# Mutations in a helical minibinder against a DUF302 domain-containing protein

The starting design is an 80-residue minibinder that rests its second and fourth helices on a mostly helical surface of a DUF302 domain-containing protein. All structures and binding outcomes described here are computed, not measured.

Target sequence: MKRLMTAAAAALIAATPALADFEERRSTDDVATVMDRLEAAVNTAGATVFARVNHGAGAVSVDMELVDAELLVFGNPMLGTPALQDDIRAGLMLPLRVLVYADGEGSVITWETPEGMFDGLEIAAEAPYLERMNGALNNLTAAAAGE

Starting design: PYEEKEEILKDPEIREAIKEFFGRHPSVQAIMAARAAGEDTDDPEAYYYDPDDIDPEEALENAPPETYAILQVYLDLTLA

Folding the sequences together gives this model.
């Protein structure tokens, strides 16, 4: 009697590869729920939401398929103005942005690190506003994830 | 972070910012009102508190865990 071998290559890992300049968190909730929490957290923290872009709705409008994906654009002058004073080209990368997209039965929350975002600009690696931007990104995305 | 509550609560500017955060944000106000009254609230925006009536030590101790991350951002934006 021959045993049927299941070659399930469930590599347990799917470790999401750490892209050099991207961070991420996961949530079991859907994109809209996570985005609603993120938007509320931004407003509660005293920052401003400048835009909420629904990439999925954009794809539907041209009859193309896309996973659910939304972008939140937000900021505060206390975070952004010091970077703009050091190098006005930082205005290409500001305000801050967080993307939430569907992956499996949940969502991925992803953002670019401030250090990666400003790479090639005249911004010192130890500039104190980088720590404030990292703190805002990490804390607001944690709130969005439901942590 | 709550491990530093006693140190940060000695600073008058931080105390006032904490009172403003907890007193004026509708969802925070609703949570504090429900806990103070022992009530279940079905409307998280039903309550509004004057920041001058907020005890910052009690507010920090009783805050839902999810608000601490948001509070940290608020303080960074308000006091930095």
């Amino acid at each position: 009697m021959k045993r049927l071998m299941t070659a399930a290559a469930a590599a347990l890992i799917a470790a999401t590869p750490a892209l050099a300049d991207f961070e991420e968190r996961r949530s079991t909730d859907d994109v809209a729920t996570v985005m609603d929490r993120l938007e509320a957290a931004v407003n509660t923290a005293g920052a401003t939401v400048f835009a909420r872009v629904n990439h999925g709705a954009g794809a539907v409008s041209v009859d193309m398929e896309l996973v659910d994906a939304e972008l939140l654009v937000f900021g505060n002058p206390m975070l952004g103005t010091p970077a703009l004073q050091d190098d006005i080209r930082a205005g290409l990368m500001l305000p801050l942005r967080v993307l939430v997209y569907a992956d499996g039965e949940g969502s991925v929350i992803t953002w670019e690190t401030p250090e990666g975002m400003f790479d090639g600009l005249e911004i010192a690696a130890e500039a104190p506003y980088l720590e404030r931007m990292n703190g805002a990104l990490n804390n607001l995305t944690a709130a969005a994830a439901g942590e | 972070p709550y491990e530093e509550k006693e140190e940060i609560l000695k600073d008058p500017e931080i105390r006032e910012a904490i009172k403003e955060f907890f007193g004026r944000h509708p969802s925070v106000q609703a949570i504090m009102a429900a806990r103070a009254a022992g009530e279940d609230t079905d409307d998280p925006e039903a309550y509004y508190y004057d920041p001058d009536d907020i005890d910052p030590e009690e507010a920090l101790e009783n805050a839902p865990p999810e608000t601490y991350a948001i509070l940290q951002v608020y303080l960074d934006l308000t006091l930095a």

Binder helix 4 supplies most of the interface. Its Ile70, Val73 and Tyr74 gather around target Ala45, flanked by Ala69 against target Asn139 and Leu77 against target Ala47, Asn76 and Leu79. From helix 2, Phe21 and His25 meet target Thr44. All mutations are in the binder, and each mutant is made from and compared with the working design, the best one so far.

## A69G/V73Q/L77Y

This mutant alters three contacts along helix 4: Ala69, Leu77 and, between them, Val73, which sits among target Ala45, Ala136, Asn139 and Leu140. Predicted binding is reduced, and no reliable pose emerges. A polar glutamine may suit this largely nonpolar site poorly, and glycine may loosen the helix.

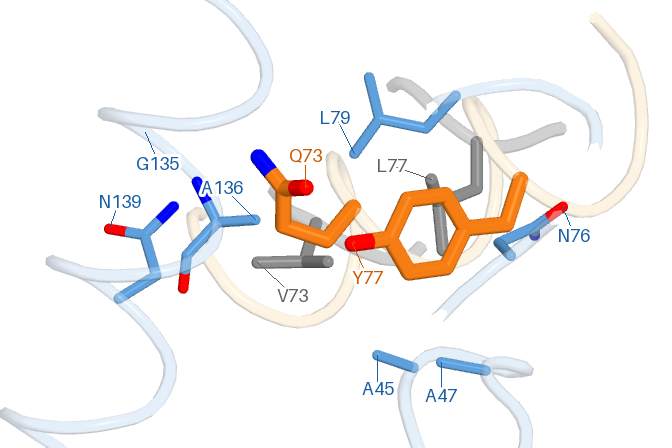
L77Y and V73Q near target Ala45, Leu79 and Ala136, with old side chains gray, new ones orange and target residues blue. Throughout, dashed lines are the polar contacts of just the one model drawn; the discussion ignores those that don't recur across predictions.

## G23A/H25Y

In helix 2, Gly23 has no steady contact with the target, while His25 leans on target Thr44. The mutant is predicted to bind worse. Its placement is uncertain, and the contacts do not reveal which of the enlarged side chains is responsible.

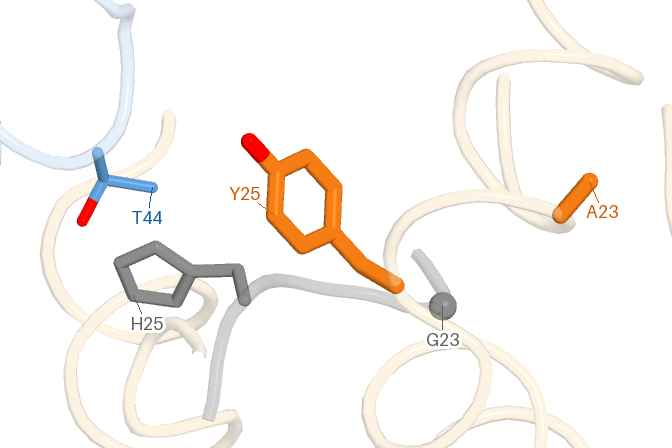
H25Y and G23A, overlaid on the working design's pose, with target Thr44.

## Q72L/V73Y

Gln72 only grazes target Asn139, whereas Val73 lies between two target helices. Replacing both gives a poorer predicted binder with no well-defined pose. A tyrosine ring is plausibly too large for the space beside target Ala45 and Ala136, although its effect is not isolated.

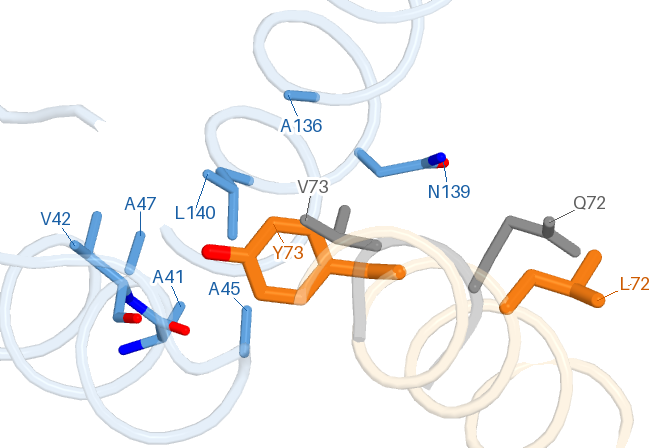
V73Y and Q72L, overlaid on the working design's pose, near target Ala45, Ala136, Asn139 and Leu140.

## H25N/Q72N/D76Y

His25 contacts target Thr44, and Gln72 and Asp76 brush target Asn139 and Arg132, respectively. Predicted binding is essentially unchanged, and the mutations are not kept. Both asparagines preserve the earlier contacts, while Tyr76 rests against target Arg132. These positions appear tolerant, probably because they lie at the rim of the interface.

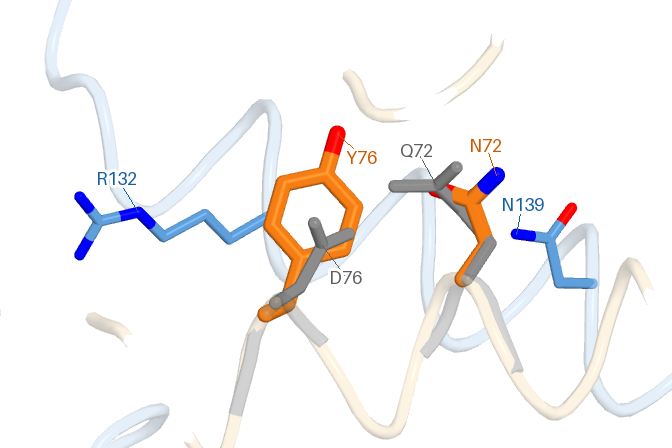
D76Y and Q72N with target Arg132 and Asn139.

## F21A/V73I/Y74W

Phe21 touches target Thr44, and Val73 and Tyr74 share target Ala45. Shrinking the first and enlarging the other two reduces predicted binding. The binder can no longer be placed with confidence, perhaps because helix 2 loses support or because the added bulk crowds helix 4 away from the target.

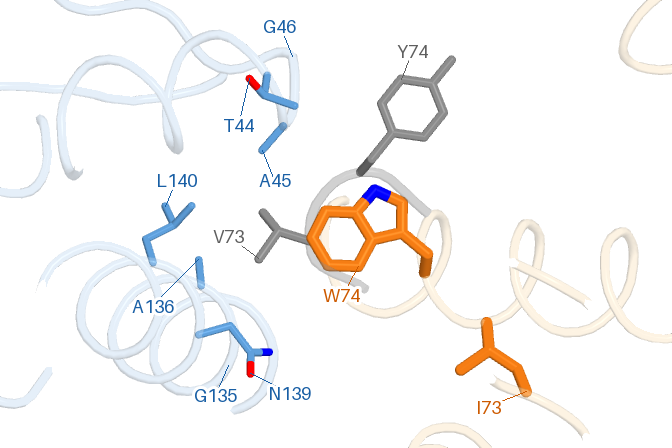
V73I and Y74W, overlaid on the working design's pose, near target Thr44, Ala45 and Ala136.

## E66H/Y74L

Glu66, early in helix 4, makes a glancing contact with target Glu147, and Tyr74 covers target Ala45. This mutant is predicted to bind worse and has no dependable pose. Leucine may be a poor substitute for a flat ring over the alanine, though the histidine could also contribute.

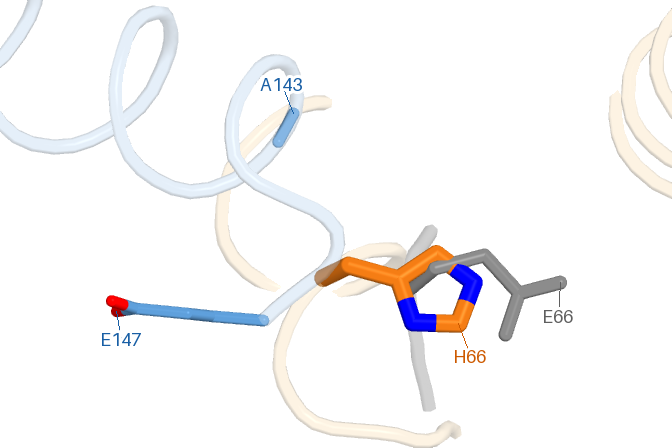
E66H with target Ala143 and Glu147.

## P65D/A69N/L77I

Pro65 has no lasting target contact, Ala69 meets target Asn139, and Leu77 lies against target Ala47, Asn76 and Leu79. Predicted binding is improved, and this mutant becomes the working design. Asp65 just reaches target Glu147, while Asn69 and Ile77 keep their predecessors' partners. Asparagine may better match the polar target Asn139, or isoleucine may fit more closely, but such similar contacts do not settle the cause.

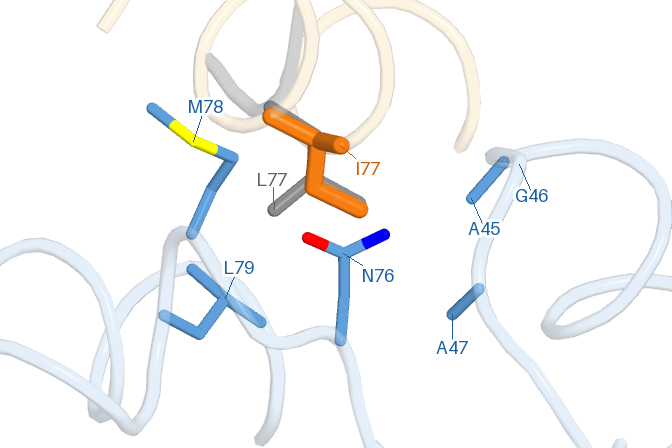
L77I with target Ala47, Asn76, Met78 and Leu79.

## I31A/P56E/Y74F/I77F

Ile31 in helix 2 and Pro56 in helix 3 do not consistently touch the target. Tyr74 contacts target Ala45, and Ile77 the patch around target Leu79. The result is a poorer predicted binder whose position is unresolved. Phe77 may be too bulky, which would agree with the earlier mutant carrying Tyr77, but any of the four mutations could contribute.

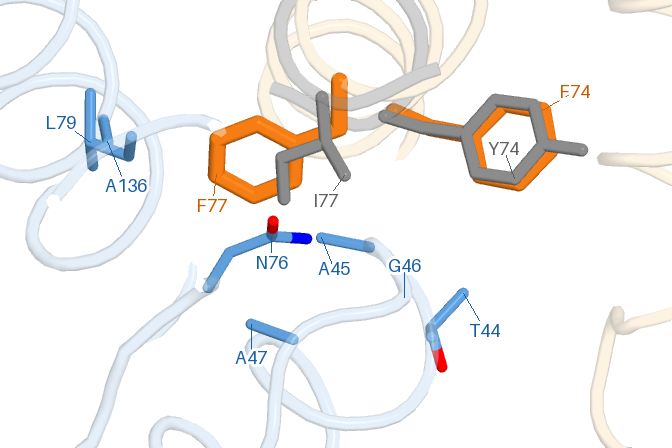
I77F and Y74F with target Ala45, Ala47, Asn76 and Leu79.

## I70V/Y74E/I77L

Ile70 nestles among target Ala41, Thr44, Ala45 and Ala143, and Tyr74 also meets target Ala45. Ile77, by target Leu79, reverts to leucine. Predicted binding is greatly reduced, with no credible pose. Since the starting design accommodates Leu77, the likelier causes are lost packing at position 70 and a charge placed against nonpolar surface at 74.

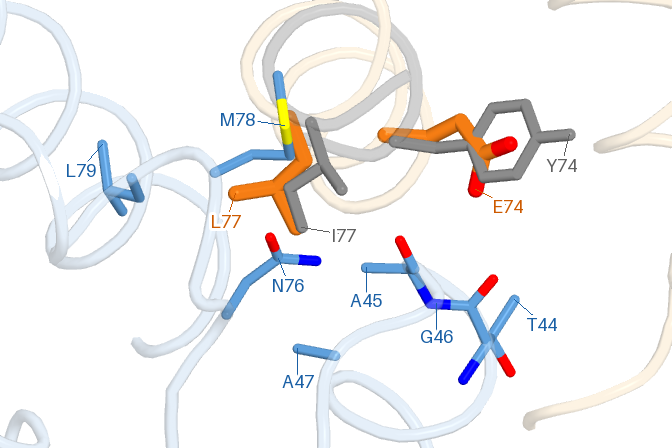
I77L and Y74E with target Ala45, Ala47, Asn76 and Leu79.

## F21L/D65S/Q72E/V73T

Phe21 rests on target Thr44, and Val73 on target Ala45, Ala136 and Leu140. Asp65 and Gln72 skim target Glu147 and Asn139, respectively. The mutant is predicted to bind far worse and lacks a settled pose. Threonine is close to valine in shape, so burying its hydroxyl may be costly, as may losing the Phe21 ring.

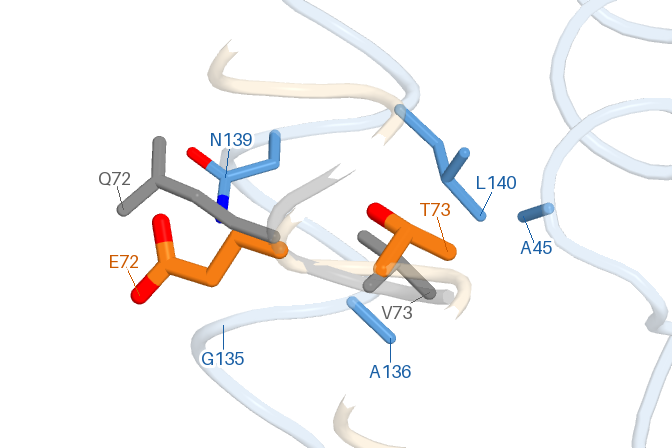
V73T and Q72E, overlaid on the working design's pose, near target Ala45, Ala136, Asn139 and Leu140.

## E66S/Y74F

In the working design, Glu66 lies against target Ala143 and shares a backbone hydrogen bond with target Glu147, while Tyr74 sits on target Ala45. This mutant is a far better predicted binder, and both mutations are carried forward.

Ser66 and Phe74 retain the two alanine contacts, and helix 2 engages more closely. His25 hydrogen-bonds to the backbone of target Thr44, the Pro26 backbone bonds to the same residue, and Val28 meets target Ala40. Serine may relieve repulsion near target Glu147, and phenylalanine may spare a hydroxyl from burial, but their contributions cannot be separated.

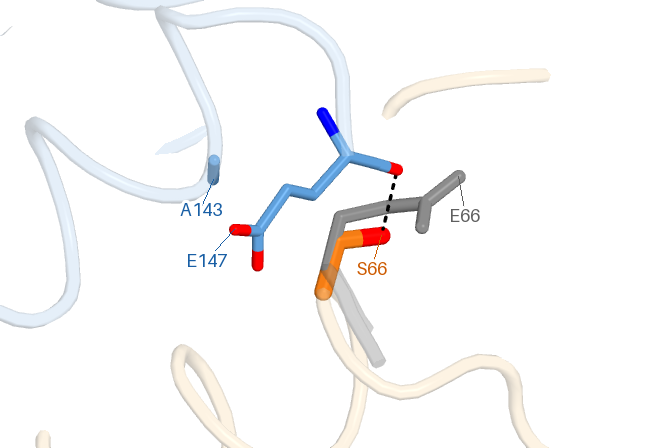
E66S with target Ala143 and Glu147.

## Q29T/N69T/F74V

Gln29 in helix 2 has no regular target partner, Asn69 contacts target Asn139, and Phe74 covers target Ala45. Predicted binding is sharply reduced, leaving the pose in doubt. Valine probably cannot match the ring's reach, and three new β-branched residues may also weaken the helices.

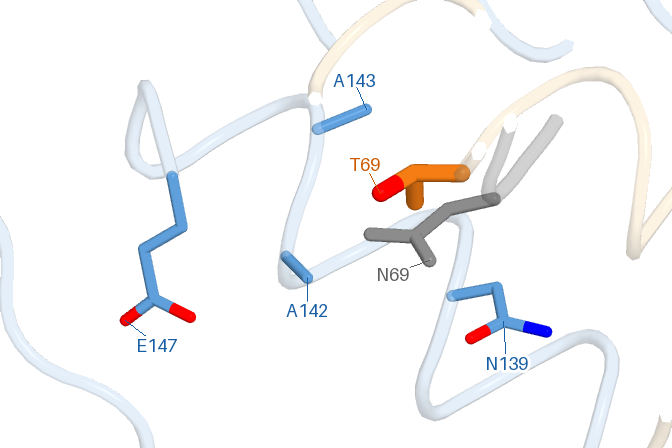
N69T with target Asn139, Ala142, Ala143 and Glu147.

## I31M/S66P

Ile31 now touches target Ala40, and Ser66 touches target Ala143. Mutating both gives a much poorer predicted binder. Pro66 contacts target Ala143, Gly146 and Glu147, and Asn69 gains a hydrogen bond to the backbone of target Glu147. However, Met31 and Val28 lose hold of target Ala40, and both hydrogen bonds from helix 2 to target Thr44 disappear. The gains near the target's C-terminus seem unable to offset the losses along helix 2.

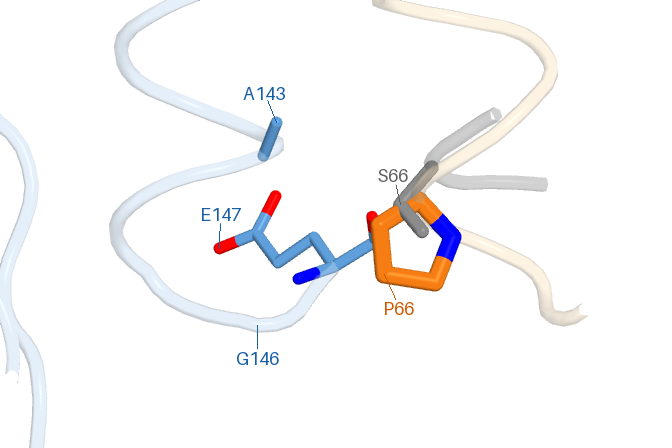
S66P with target Ala143, Gly146 and Glu147.

## E4V/L9A/P26L/Q72Y

Glu4 and Leu9 in helix 1 make no steady target contact. The Pro26 backbone hydrogen-bonds to target Thr44, and Gln72 grazes target Asn139. The mutant is predicted to bind better and becomes the working design.

Of the new residues only Tyr72 reaches the target, and only lightly. Elsewhere, Arg24 hydrogen-bonds to the backbone of target Asn43, the Asn69 backbone bonds to target Asn139, and Asp76 forms a salt bridge with target Arg132. The hydrogen bonds to target Thr44 are lost, as are the contacts of Val28 with target Ala41 and Ile31 with target Ala40. The benefit appears indirect, perhaps because removing proline lets helix 2 settle differently.

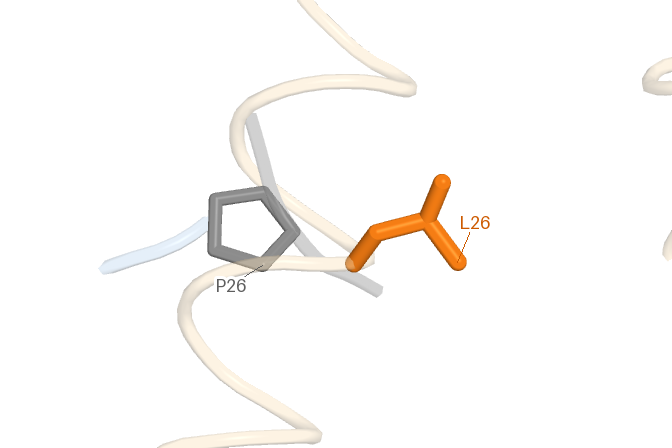
P26L, with no target residue near enough to be drawn.

## H25Y/T78Q

His25 rests on target Thr44, while Thr78, late in helix 4, has no stable target contact. Predicted binding stays about the same, so the working design is retained. Tyr25 keeps the threonine contact, Gln78 finds no partner, and Asp76 gains packing against target Arg132. Either ring seems acceptable at position 25, suggesting that the earlier G23A/H25Y result reflects Ala23 or the different surrounding sequence.

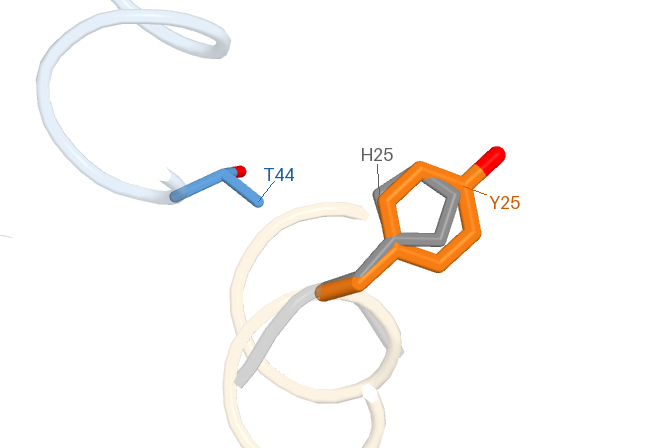
H25Y with target Thr44.

## I70M/V73H

Ile70 and Val73 together span the target helices, from target Ala41 and Ala45 to target Ala136, Leu140 and Ala143. With both replaced, the design is predicted to bind far worse, and no trustworthy pose is found. Longer methionine and bulkier, more polar histidine probably disrupt the close fit of the compact, branched residues.

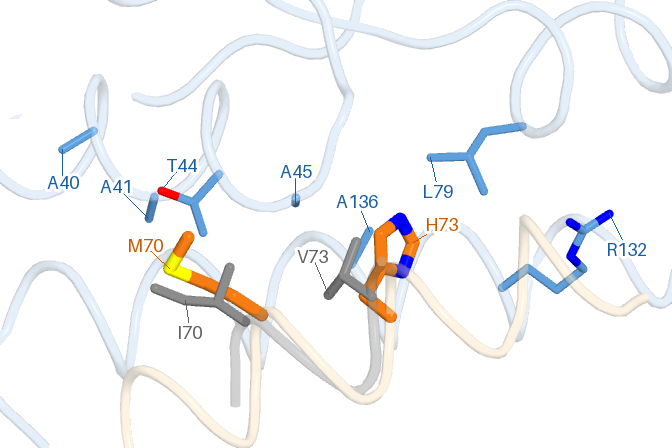
V73H and I70M, overlaid on the working design's pose, near target Ala41, Thr44, Ala45 and Ala136.

## I8L/H25Y/A59M

Ile8 in helix 1 and Ala59 in helix 3 lack steady target contacts, and His25 meets target Thr44. Predicted binding is effectively unchanged, and the mutations are not adopted. Tyr25 again rests on the threonine and Asp76 against target Arg132, while Leu8 and Met59 stay out of the interface. This supports the inference that position 25 is permissive.

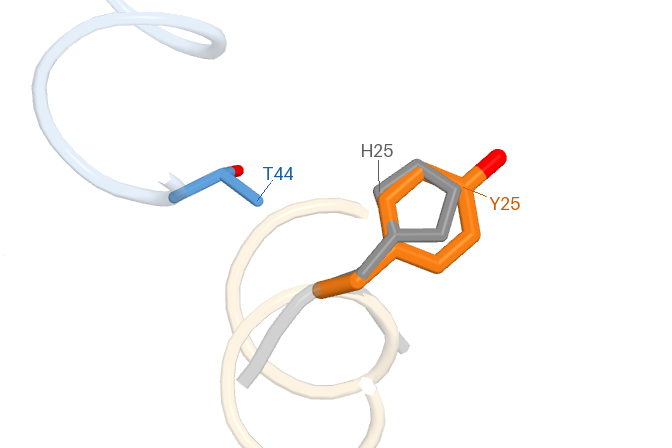
H25Y beside target Thr44.

## The final design and the target's preferences

The best design overall is the one produced by E4V/L9A/P26L/Q72Y, which also carries P65D/A69N/L77I and E66S/Y74F. It is predicted to bind far better than the starting design, and its interface is modelled with confidence.

Final design: PYEVKEEIAKDPEIREAIKEFFGRHLSVQAIMAARAAGEDTDDPEAYYYDPDDIDPEEALENAPDSTYNILYVFLDITLA

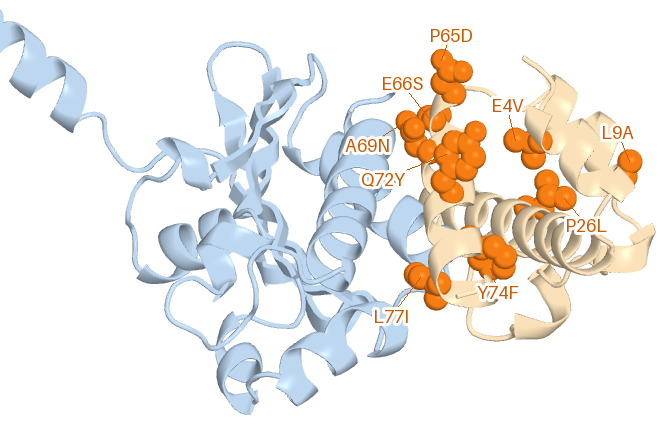
The final complex, with the target pale blue, the binder pale orange and side chains that differ from the start as orange spheres.

The predictions favor a helix that lays closely fitted nonpolar side chains on the target's alanine-rich surface. Binder Ile70 and Val73 bridge the two target helices, Phe74 covers target Ala45, and Ile77 meets target Asn76 and Leu79. The preferred pattern is compact and branched at 70 and 73, a phenyl ring at 74, and aliphatic at 77.

Around this core, the favored design places Phe21 and His25 on target Thr44, and Val28 and Met32 on target Ala40. Polar residues secure the edges: Arg24 bonds to the backbone of target Asn43, a small Ser66 lies on target Ala143 with its backbone bonded to target Glu147, Asn69 bonds to target Asn139 and Glu147, and Asp76 pairs with target Arg132. Binder positions 25 and 72 accept varied side chains.

The predictions disfavor polar or larger residues at 73, aromatic residues at 77, tryptophan or nonaromatic residues at 74, proline at 66, and replacement of Phe21 or Ile70. Because every mutant combines several mutations, these preferences are inferred from the combinations rather than established one residue at a time.